# Mutating a minibinder against a DUF7344 protein

## The starting design

The starting design is a 64-residue minibinder with three helices, set against a largely helical surface of a DUF7344 domain-containing protein from Haladaptatus. All structures here are computed, and every outcome comes from a predicted interface score rather than a measurement.

Target: MSSNSTSVTGTNSEDDWGRPDELDTIMEVLSDHHRRYVLYHLRNSDNSAECEELAERIVEWDDRTTEHDEEDVLTELRHKHLPKMEAAGILDREGEKVRFDEPNMPIESYLDLAVELEPSESF

Starting binder: DRLEELMERAAEVFKEFFEWVLNNPNFTDEEKERSKRSVLKMFYHEDGIIIKIYDKELRRELNQ

The two are predicted to dock like this:
């Protein structure tokens, strides 16, 4: 008898597709320019970067934080941004190493457009 | 023209997200309706992509 559990033990369709609450969570991640800059740099750096490297790029790219030093940005990355992004499933952390974990939704097309709308050019 | 290009790209991205919602087997009908509103907000609300395109192109024209 078909058990509805054909949805399955593998919950495979769930793993292949994002879930509704994942969409809202990813949208919240994308709403902050520092978190977008993390994603831009990861895409340009073989999907991996050290947390200090991310902080350096954010300071370089962010005209709104010209008086911020790297240490302040690094503290925010470690304690606010990266935990939120990891909880959303869009990246993984191992110590100071950060790796992009591509979600099953079309964020790359969004980021291709968003990067052109930022105040500064990104790499 | 640059505005036209950006608007066409925005429409394409919007369609990709909208189709992702419509075709996603993990959504109930209610979740689809809520998520379609979220995608519309992502693009058309006051901080959405469409508004950012217009704002950037207006600033560019004023600076020229």

Helix 1 lays V13, F17 and W20 along target P106 to Y110, with the two aromatics also reaching target L23. Its R2 and R9 form salt bridges with target E116. Helix 2 meets target D24 and M27, while helix 3 rests on target L117.

Each trial mutates the parent, the best design so far. Mutations always refer to binder residues.

## Trial 1: E16D

E16 lies against target P106 and hydrogen-bonds to target S109. Shortening it leaves the score essentially unchanged, and the parent stays. Aspartate keeps the proline contact but loses the hydrogen bond, which suggests that the bond contributes little.

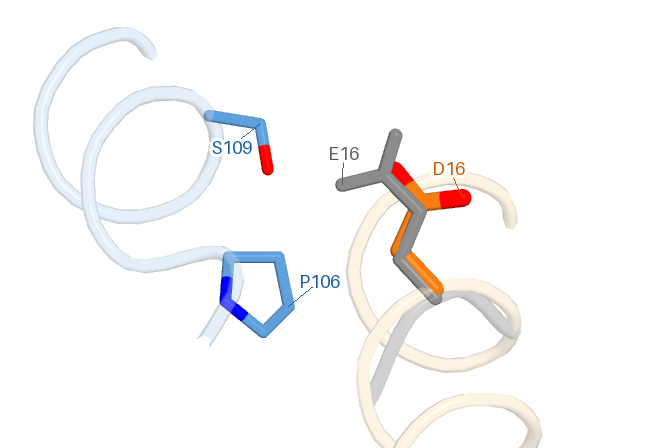
E16D beside target P106 and S109, with the old side chain gray, the new one orange and target residues blue. Dashes in these pictures mark polar contacts in a single prediction; the text follows the consensus of the predictions, so the two can differ.

## Trial 2: V13F/W20H/I49Y

V13 touches target S109 and Y110, and I49 touches target Y110, L113 and L117. W20 spans target W17, G18, L23 and N104 to P106, hydrogen-bonding to the N104 backbone. The variant is far inferior by the score and is dropped. The prediction cannot place it reliably, so crowding from the two new large rings and loss of the tryptophan's broad face are only possibilities.

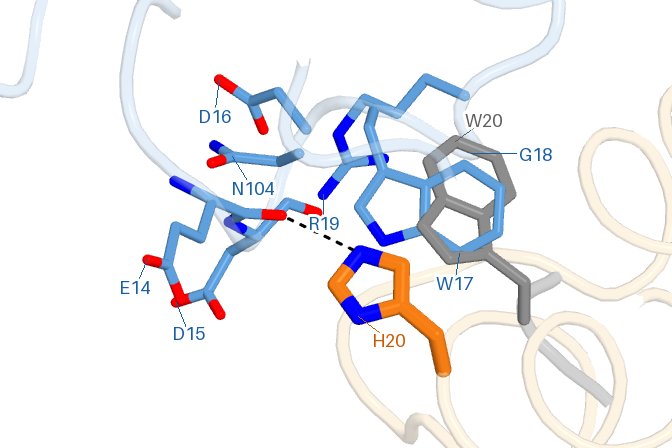
W20H with target E14 to R19 and N104.

## Trial 3: L3F/F27W/T28S

Loop residue F27 rests on target R19 and P20, while L3 and T28 have no consistent target partner. This combination is expected to be a stronger binder and becomes the parent. None of the new side chains holds a steady target contact, and some contacts elsewhere disappear, so the interface does not explain the gain.

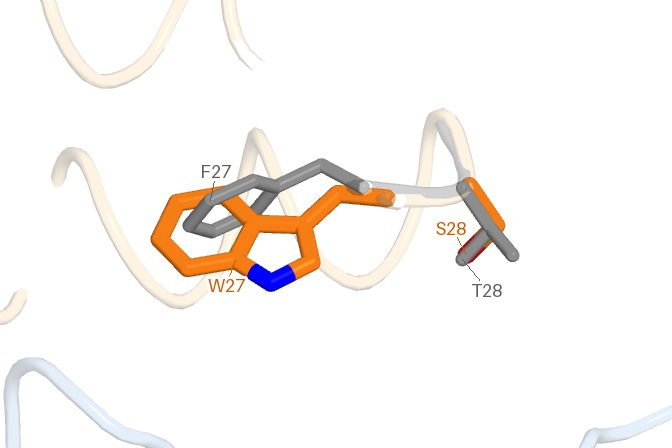
F27W/T28S, with the old binder laid onto the new pose and no target residue near enough to draw.

## Trial 4: E16A/F17W/R34E

E16 meets target P106 and S109, F17 sits among target L23, M105, P106 and Y110, and R34 grazes target D21. By the score, the result is inferior, and it is set aside. The new tryptophan adds target I107 and a hydrogen bond to the target P106 backbone, A16 nearly loses contact, and E34 meets target P20. A glutamate near target D21 and D24 may be unfavorable, although no mutation is tested alone.

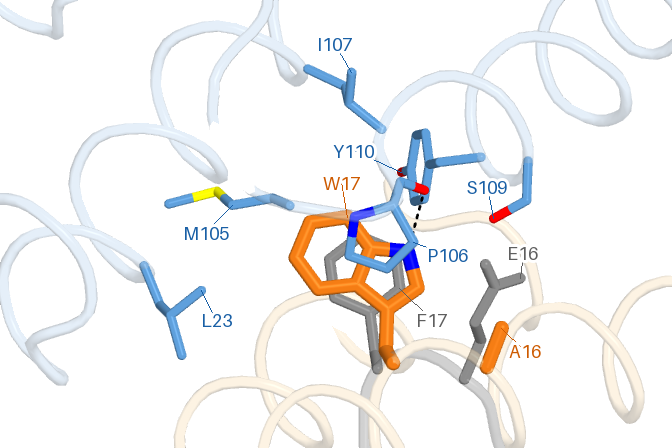
F17W/E16A with target L23, M105, P106, I107, S109 and Y110.

## Trial 5: S38T/M42S/D55E

S38 touches target L23 and hydrogen-bonds to target D24, M42 covers target M27 and Y110, and D55 has no steady partner. The score rates the variant about level with the parent, which is retained. T38 keeps the hydrogen bond and adds target M27, S42 gives up target Y110, and binder R34 gains a salt bridge to target D24. Gains and losses may cancel.

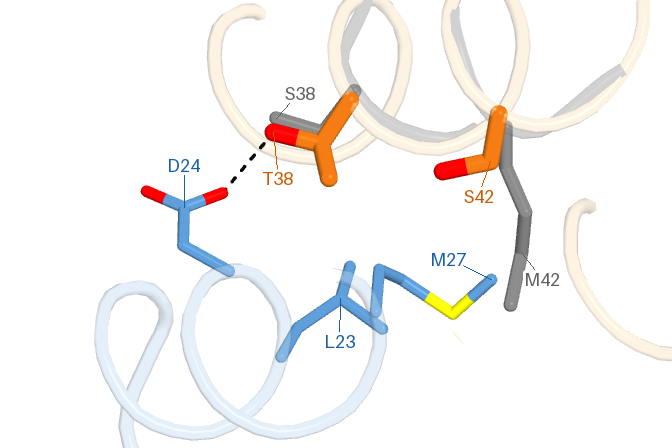
S38T/M42S with target L23, D24 and M27, the old binder laid onto the new pose.

## Trial 6: L6W/F17K/K56E

L6 touches target L117, F17 occupies the hydrophobic patch around target P106 and Y110, and K56 skims target E116 and L117. A much weaker binder is predicted, and the variant is discarded. No dependable pose emerges. Burying a lysine at 17 is a plausible cost, as is placing glutamate near target E116.

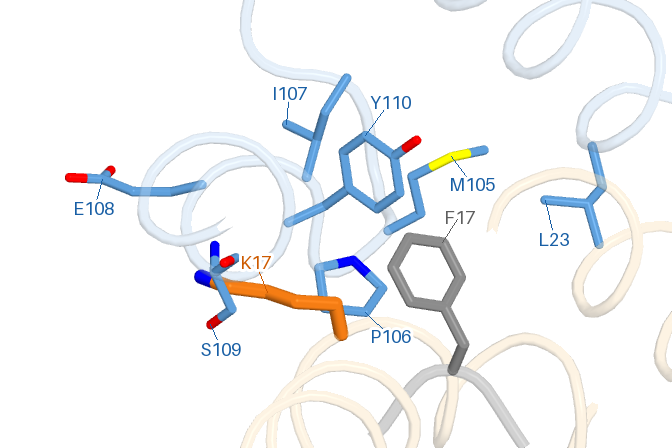
F17K with target L23 and M105 to Y110, the variant laid onto the earlier design's pose.

## Trial 7: E16S/R34E/I49F

E16 contacts target P106 and S109, R34 brushes target D21, and I49 lies against target Y110, L113, A114 and L117. The variant proves inferior by the score, so the parent stands. F49 keeps the same partners, S16 keeps only the proline, and E34 grazes target P20. R34E also appears in trial 4, which makes the charge reversal a suspect without isolating it.

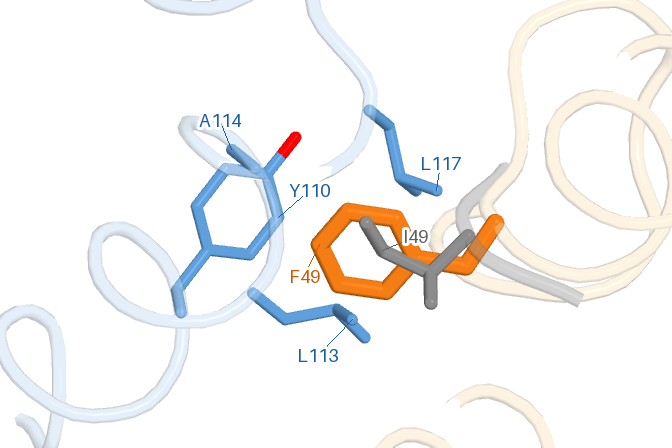
I49F with target Y110, L113, A114 and L117.

## Trial 8: V13I/F14L/E31D

V13 lies on target S109 and Y110, whereas F14 and E31 have no steady target contact in the parent. The score ranks this variant superior, and all three mutations carry forward. I13 extends to target L113, D31 brushes target P20, and L14 stays off the target. Binder F17, M42 and F43 gain target I107, L30 and Y110, respectively. Fuller hydrophobic packing is a likely reason, though the credit belongs to the set.

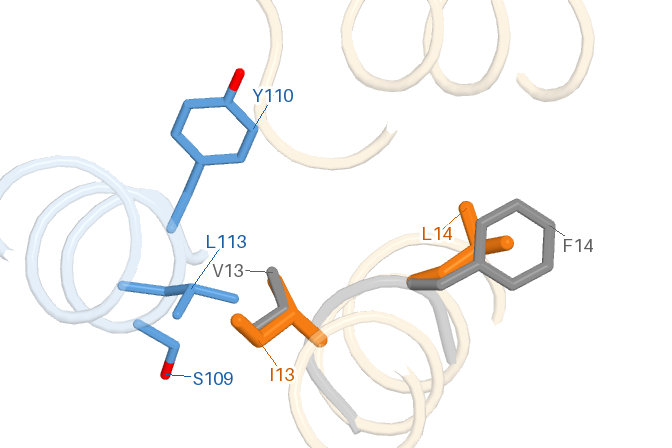
V13I/F14L with target S109, Y110 and L113.

## Trial 9: F17L/K41A/D47S

F17 nestles against target P106, I107 and Y110, loop residue D47 forms a salt bridge with target R36, and K41 has no regular partner. Predicted binding is far weaker, and the parent is kept. L17 touches target M105 and P106 but no longer I107 or Y110, and S47 loses the salt bridge. Either the missing ring or the missing charge could account for the drop.

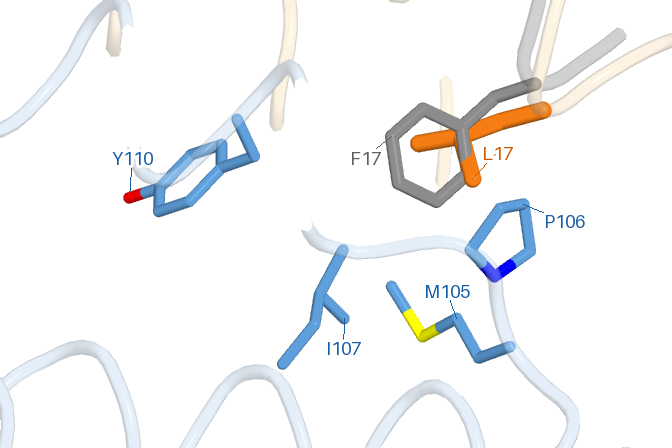
F17L with target M105, P106, I107 and Y110.

## Trial 10: V21I

V21, in helix 1, makes no steady contact with the target. With isoleucine here, the design is superior by the score and takes over as parent. I21 reaches target L23, as binder W27 now does. Binder V39 also gains target M27, and D47 hydrogen-bonds to the target H33 backbone. One extra carbon probably completes a hydrophobic cluster around target L23, and this time the gain belongs to a single mutation.

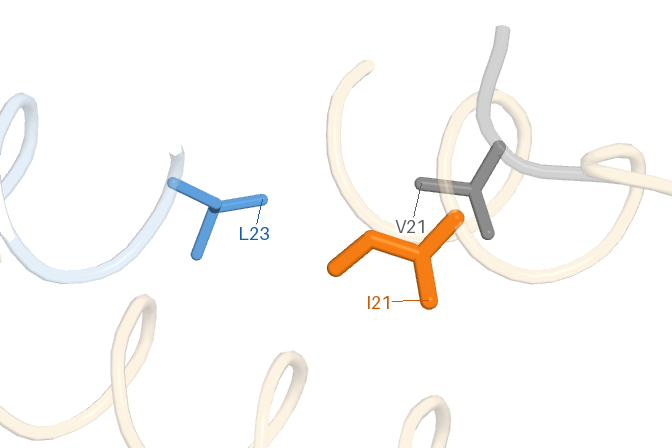
V21I with target L23.

## Trial 11: R9V

R9 leans on target L113 and forms a salt bridge with target E116. The valine variant is expected to bind more weakly and is not kept. V9 hardly reaches L113 and cannot pair with E116. Arginine probably suits this spot because it combines a long nonpolar stem with a charged tip.

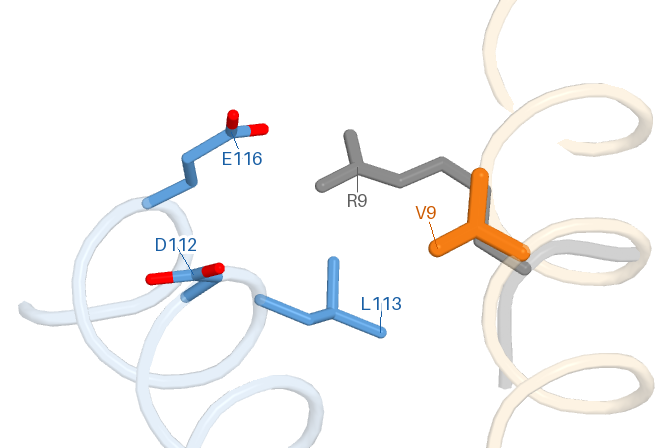
R9V with target D112, L113 and E116.

## Trial 12: W20R/S38A/M42L

W20 covers target L23 and N104 to P106, S38 hydrogen-bonds to target D24, and M42 touches target M27, L30 and Y110. The score places this variant far below the parent, which remains. The pose shifts: R20 touches only target W17, A38 loses its hydrogen bond, and L42 loses target Y110. Since trial 5 tolerates that last loss, suspicion falls more on the missing tryptophan or hydroxyl.

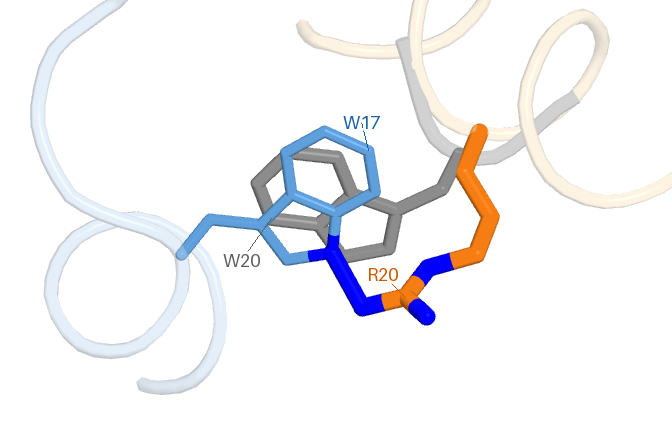
W20R with target W17, the old binder laid onto the new pose.

## Trial 13: I53S

I53, in helix 3, packs against target L117. Serine gives a far inferior design by the score, and isoleucine stays. S53 scarcely touches the leucine. A small polar side chain probably leaves this hydrophobic spot poorly covered, showing that even a residue with a lone partner can matter greatly.

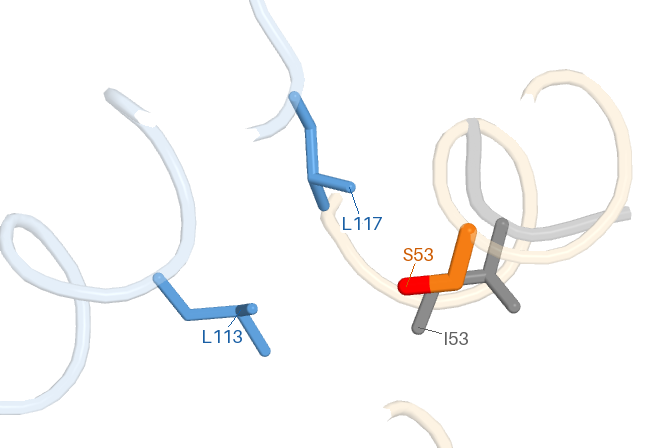
I53S with target L113 and L117.

## Trial 14: K52R

K52 touches target L117 and forms a salt bridge with target E118, while lying near the like charge of target R36. The swap is predicted to weaken binding and is not adopted. R52 keeps these interactions and adds hydrogen bonds to the backbone of target A114 and L117. Elsewhere, however, binder F17 loses target Y110, and W27 and S35 lose target L23. The bulkier tip may disturb how the whole binder sits.

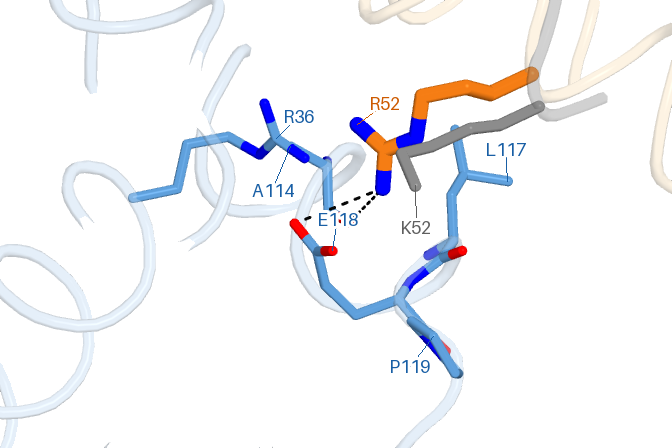
K52R with target R36, A114, L117, E118 and P119.

## Trial 15: W27F/F43Y/I49M

W27 now covers target G18 to P20 and L23, and hydrogen-bonds to the G18 backbone. F43 touches target Y110, and I49 meets target Y110, A114 and L117. The variant is far inferior by the score and goes no further. F27, lacking the indole NH, loses G18. Y43 only skims Y110, and M49 trades A114 and L117 for target L113. The cost may be spread over all three sites.

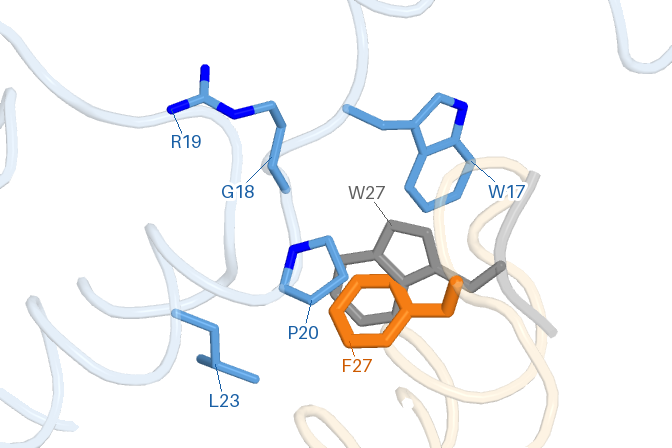
W27F with target W17, G18, R19, P20 and L23.

## Trial 16: E16L/P25K/E61L

E16 still contacts target P106 and S109, while P25 and E61 have no steady partners. Expected binding is about the same, so the parent continues. L16 keeps only the proline contact, and K25 and L61 stay off the target. As in trial 1, the hydrogen bond to S109 appears dispensable.

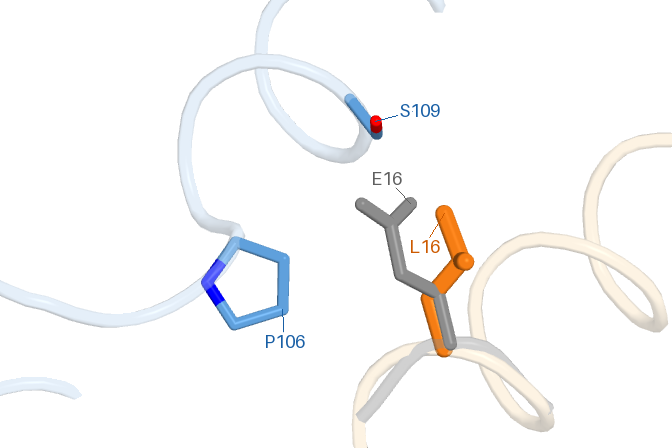
E16L with target P106 and S109.

## Trial 17: R9K/N24D/D47W

R9 meets target L113 and E116, and N24 has no steady contact in the parent. D47 pairs with target R36 and hydrogen-bonds to the target H33 backbone. The prediction is for a much weaker binder, and the mutations are dropped. K9 keeps only L113, and binder D24 stays off the target. W47 lies against target R36, A114 and L117 and hydrogen-bonds to target Y110. This added packing apparently cannot replace the lost charge pairs with target R36 and E116.

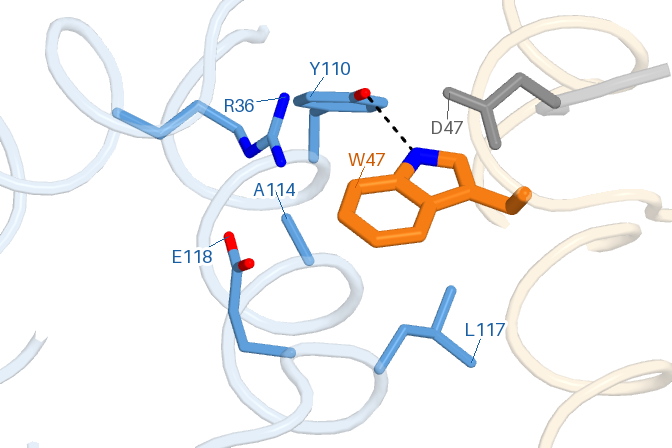
D47W with target R36, Y110, A114, L117 and E118, the old binder laid onto the new pose.

## Trial 18: K52L

K52 lies on target L117, near both its partner, target E118, and the positively charged target R36. Leucine is inferior by the score, so lysine is retained. L52 keeps L117 and removes the repulsion, but forfeits the salt bridge. Together with trial 14, this suggests that the site favors both lysine's charge and its slender shape.

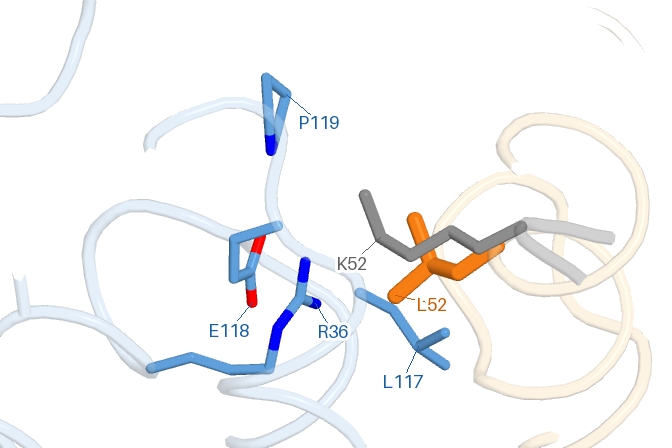
K52L with target R36, L117, E118 and P119.

## Trial 19: V39T

V39, in helix 2, rests on target M27. The threonine variant is expected to be a weaker binder, and the parent holds. T39 still touches M27, but binder F17 loses target Y110, and W20 and S35 lose target L23. Threonine nearly matches valine in shape, so its hydroxyl probably unsettles the hydrophobic packing.

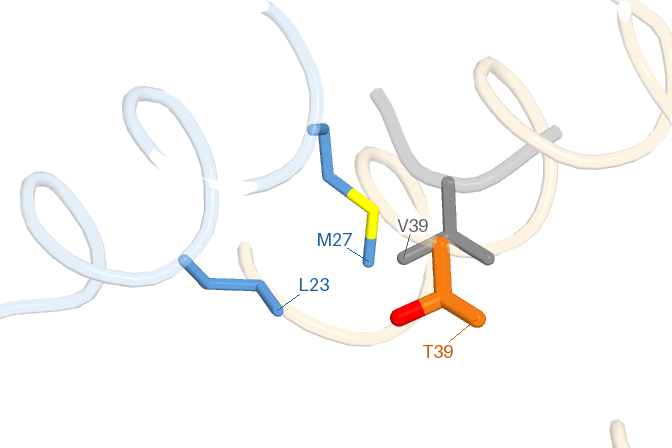
V39T with target L23 and M27.

## The best design

The best design comes from trial 10 and carries L3F/V13I/F14L/V21I/F27W/T28S/E31D. It is far superior to the start by the score, and its interface is predicted with confidence.

Final binder: DRFEELMERAAEILKEFFEWILNNPNWSDEDKERSKRSVLKMFYHEDGIIIKIYDKELRRELNQ

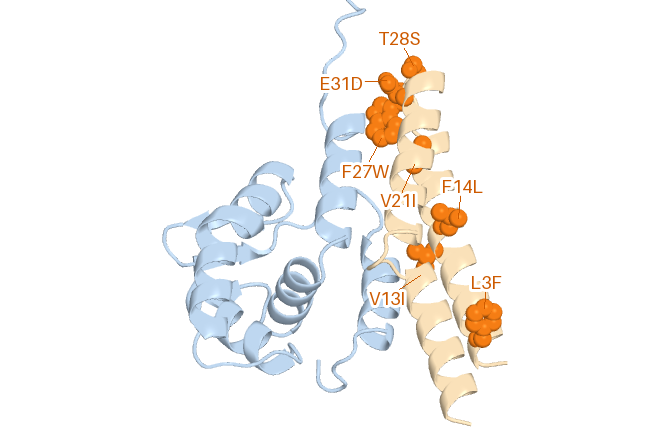
The final complex, with the target pale blue, the binder pale orange and side chains that differ from the start as orange spheres.

## What this target wants from a binder

The predictions favor broad hydrophobic cover over target L23, M27, P106, Y110 and L117. Single mutations give the clearest evidence: isoleucine at binder 21 for target L23, valine at 39 for target M27, and isoleucine at 53 for target L117. Combined mutations give less direct support to isoleucines at 13 and 49 and to the aromatics F17, W20 and W27.

Around that core, the predictions favor specific charge pairs: binder R9 with target E116, K52 with target E118, and probably D47 with target R36. Binder position 16 appears tolerant, accepting aspartate or leucine.

The predictions disfavor polar or charged replacements at the main hydrophobic positions, removal of those salt bridges, and possibly glutamate at binder 34. Extra local contacts are no guarantee of improvement, since a larger side chain can gain them while packing elsewhere is lost.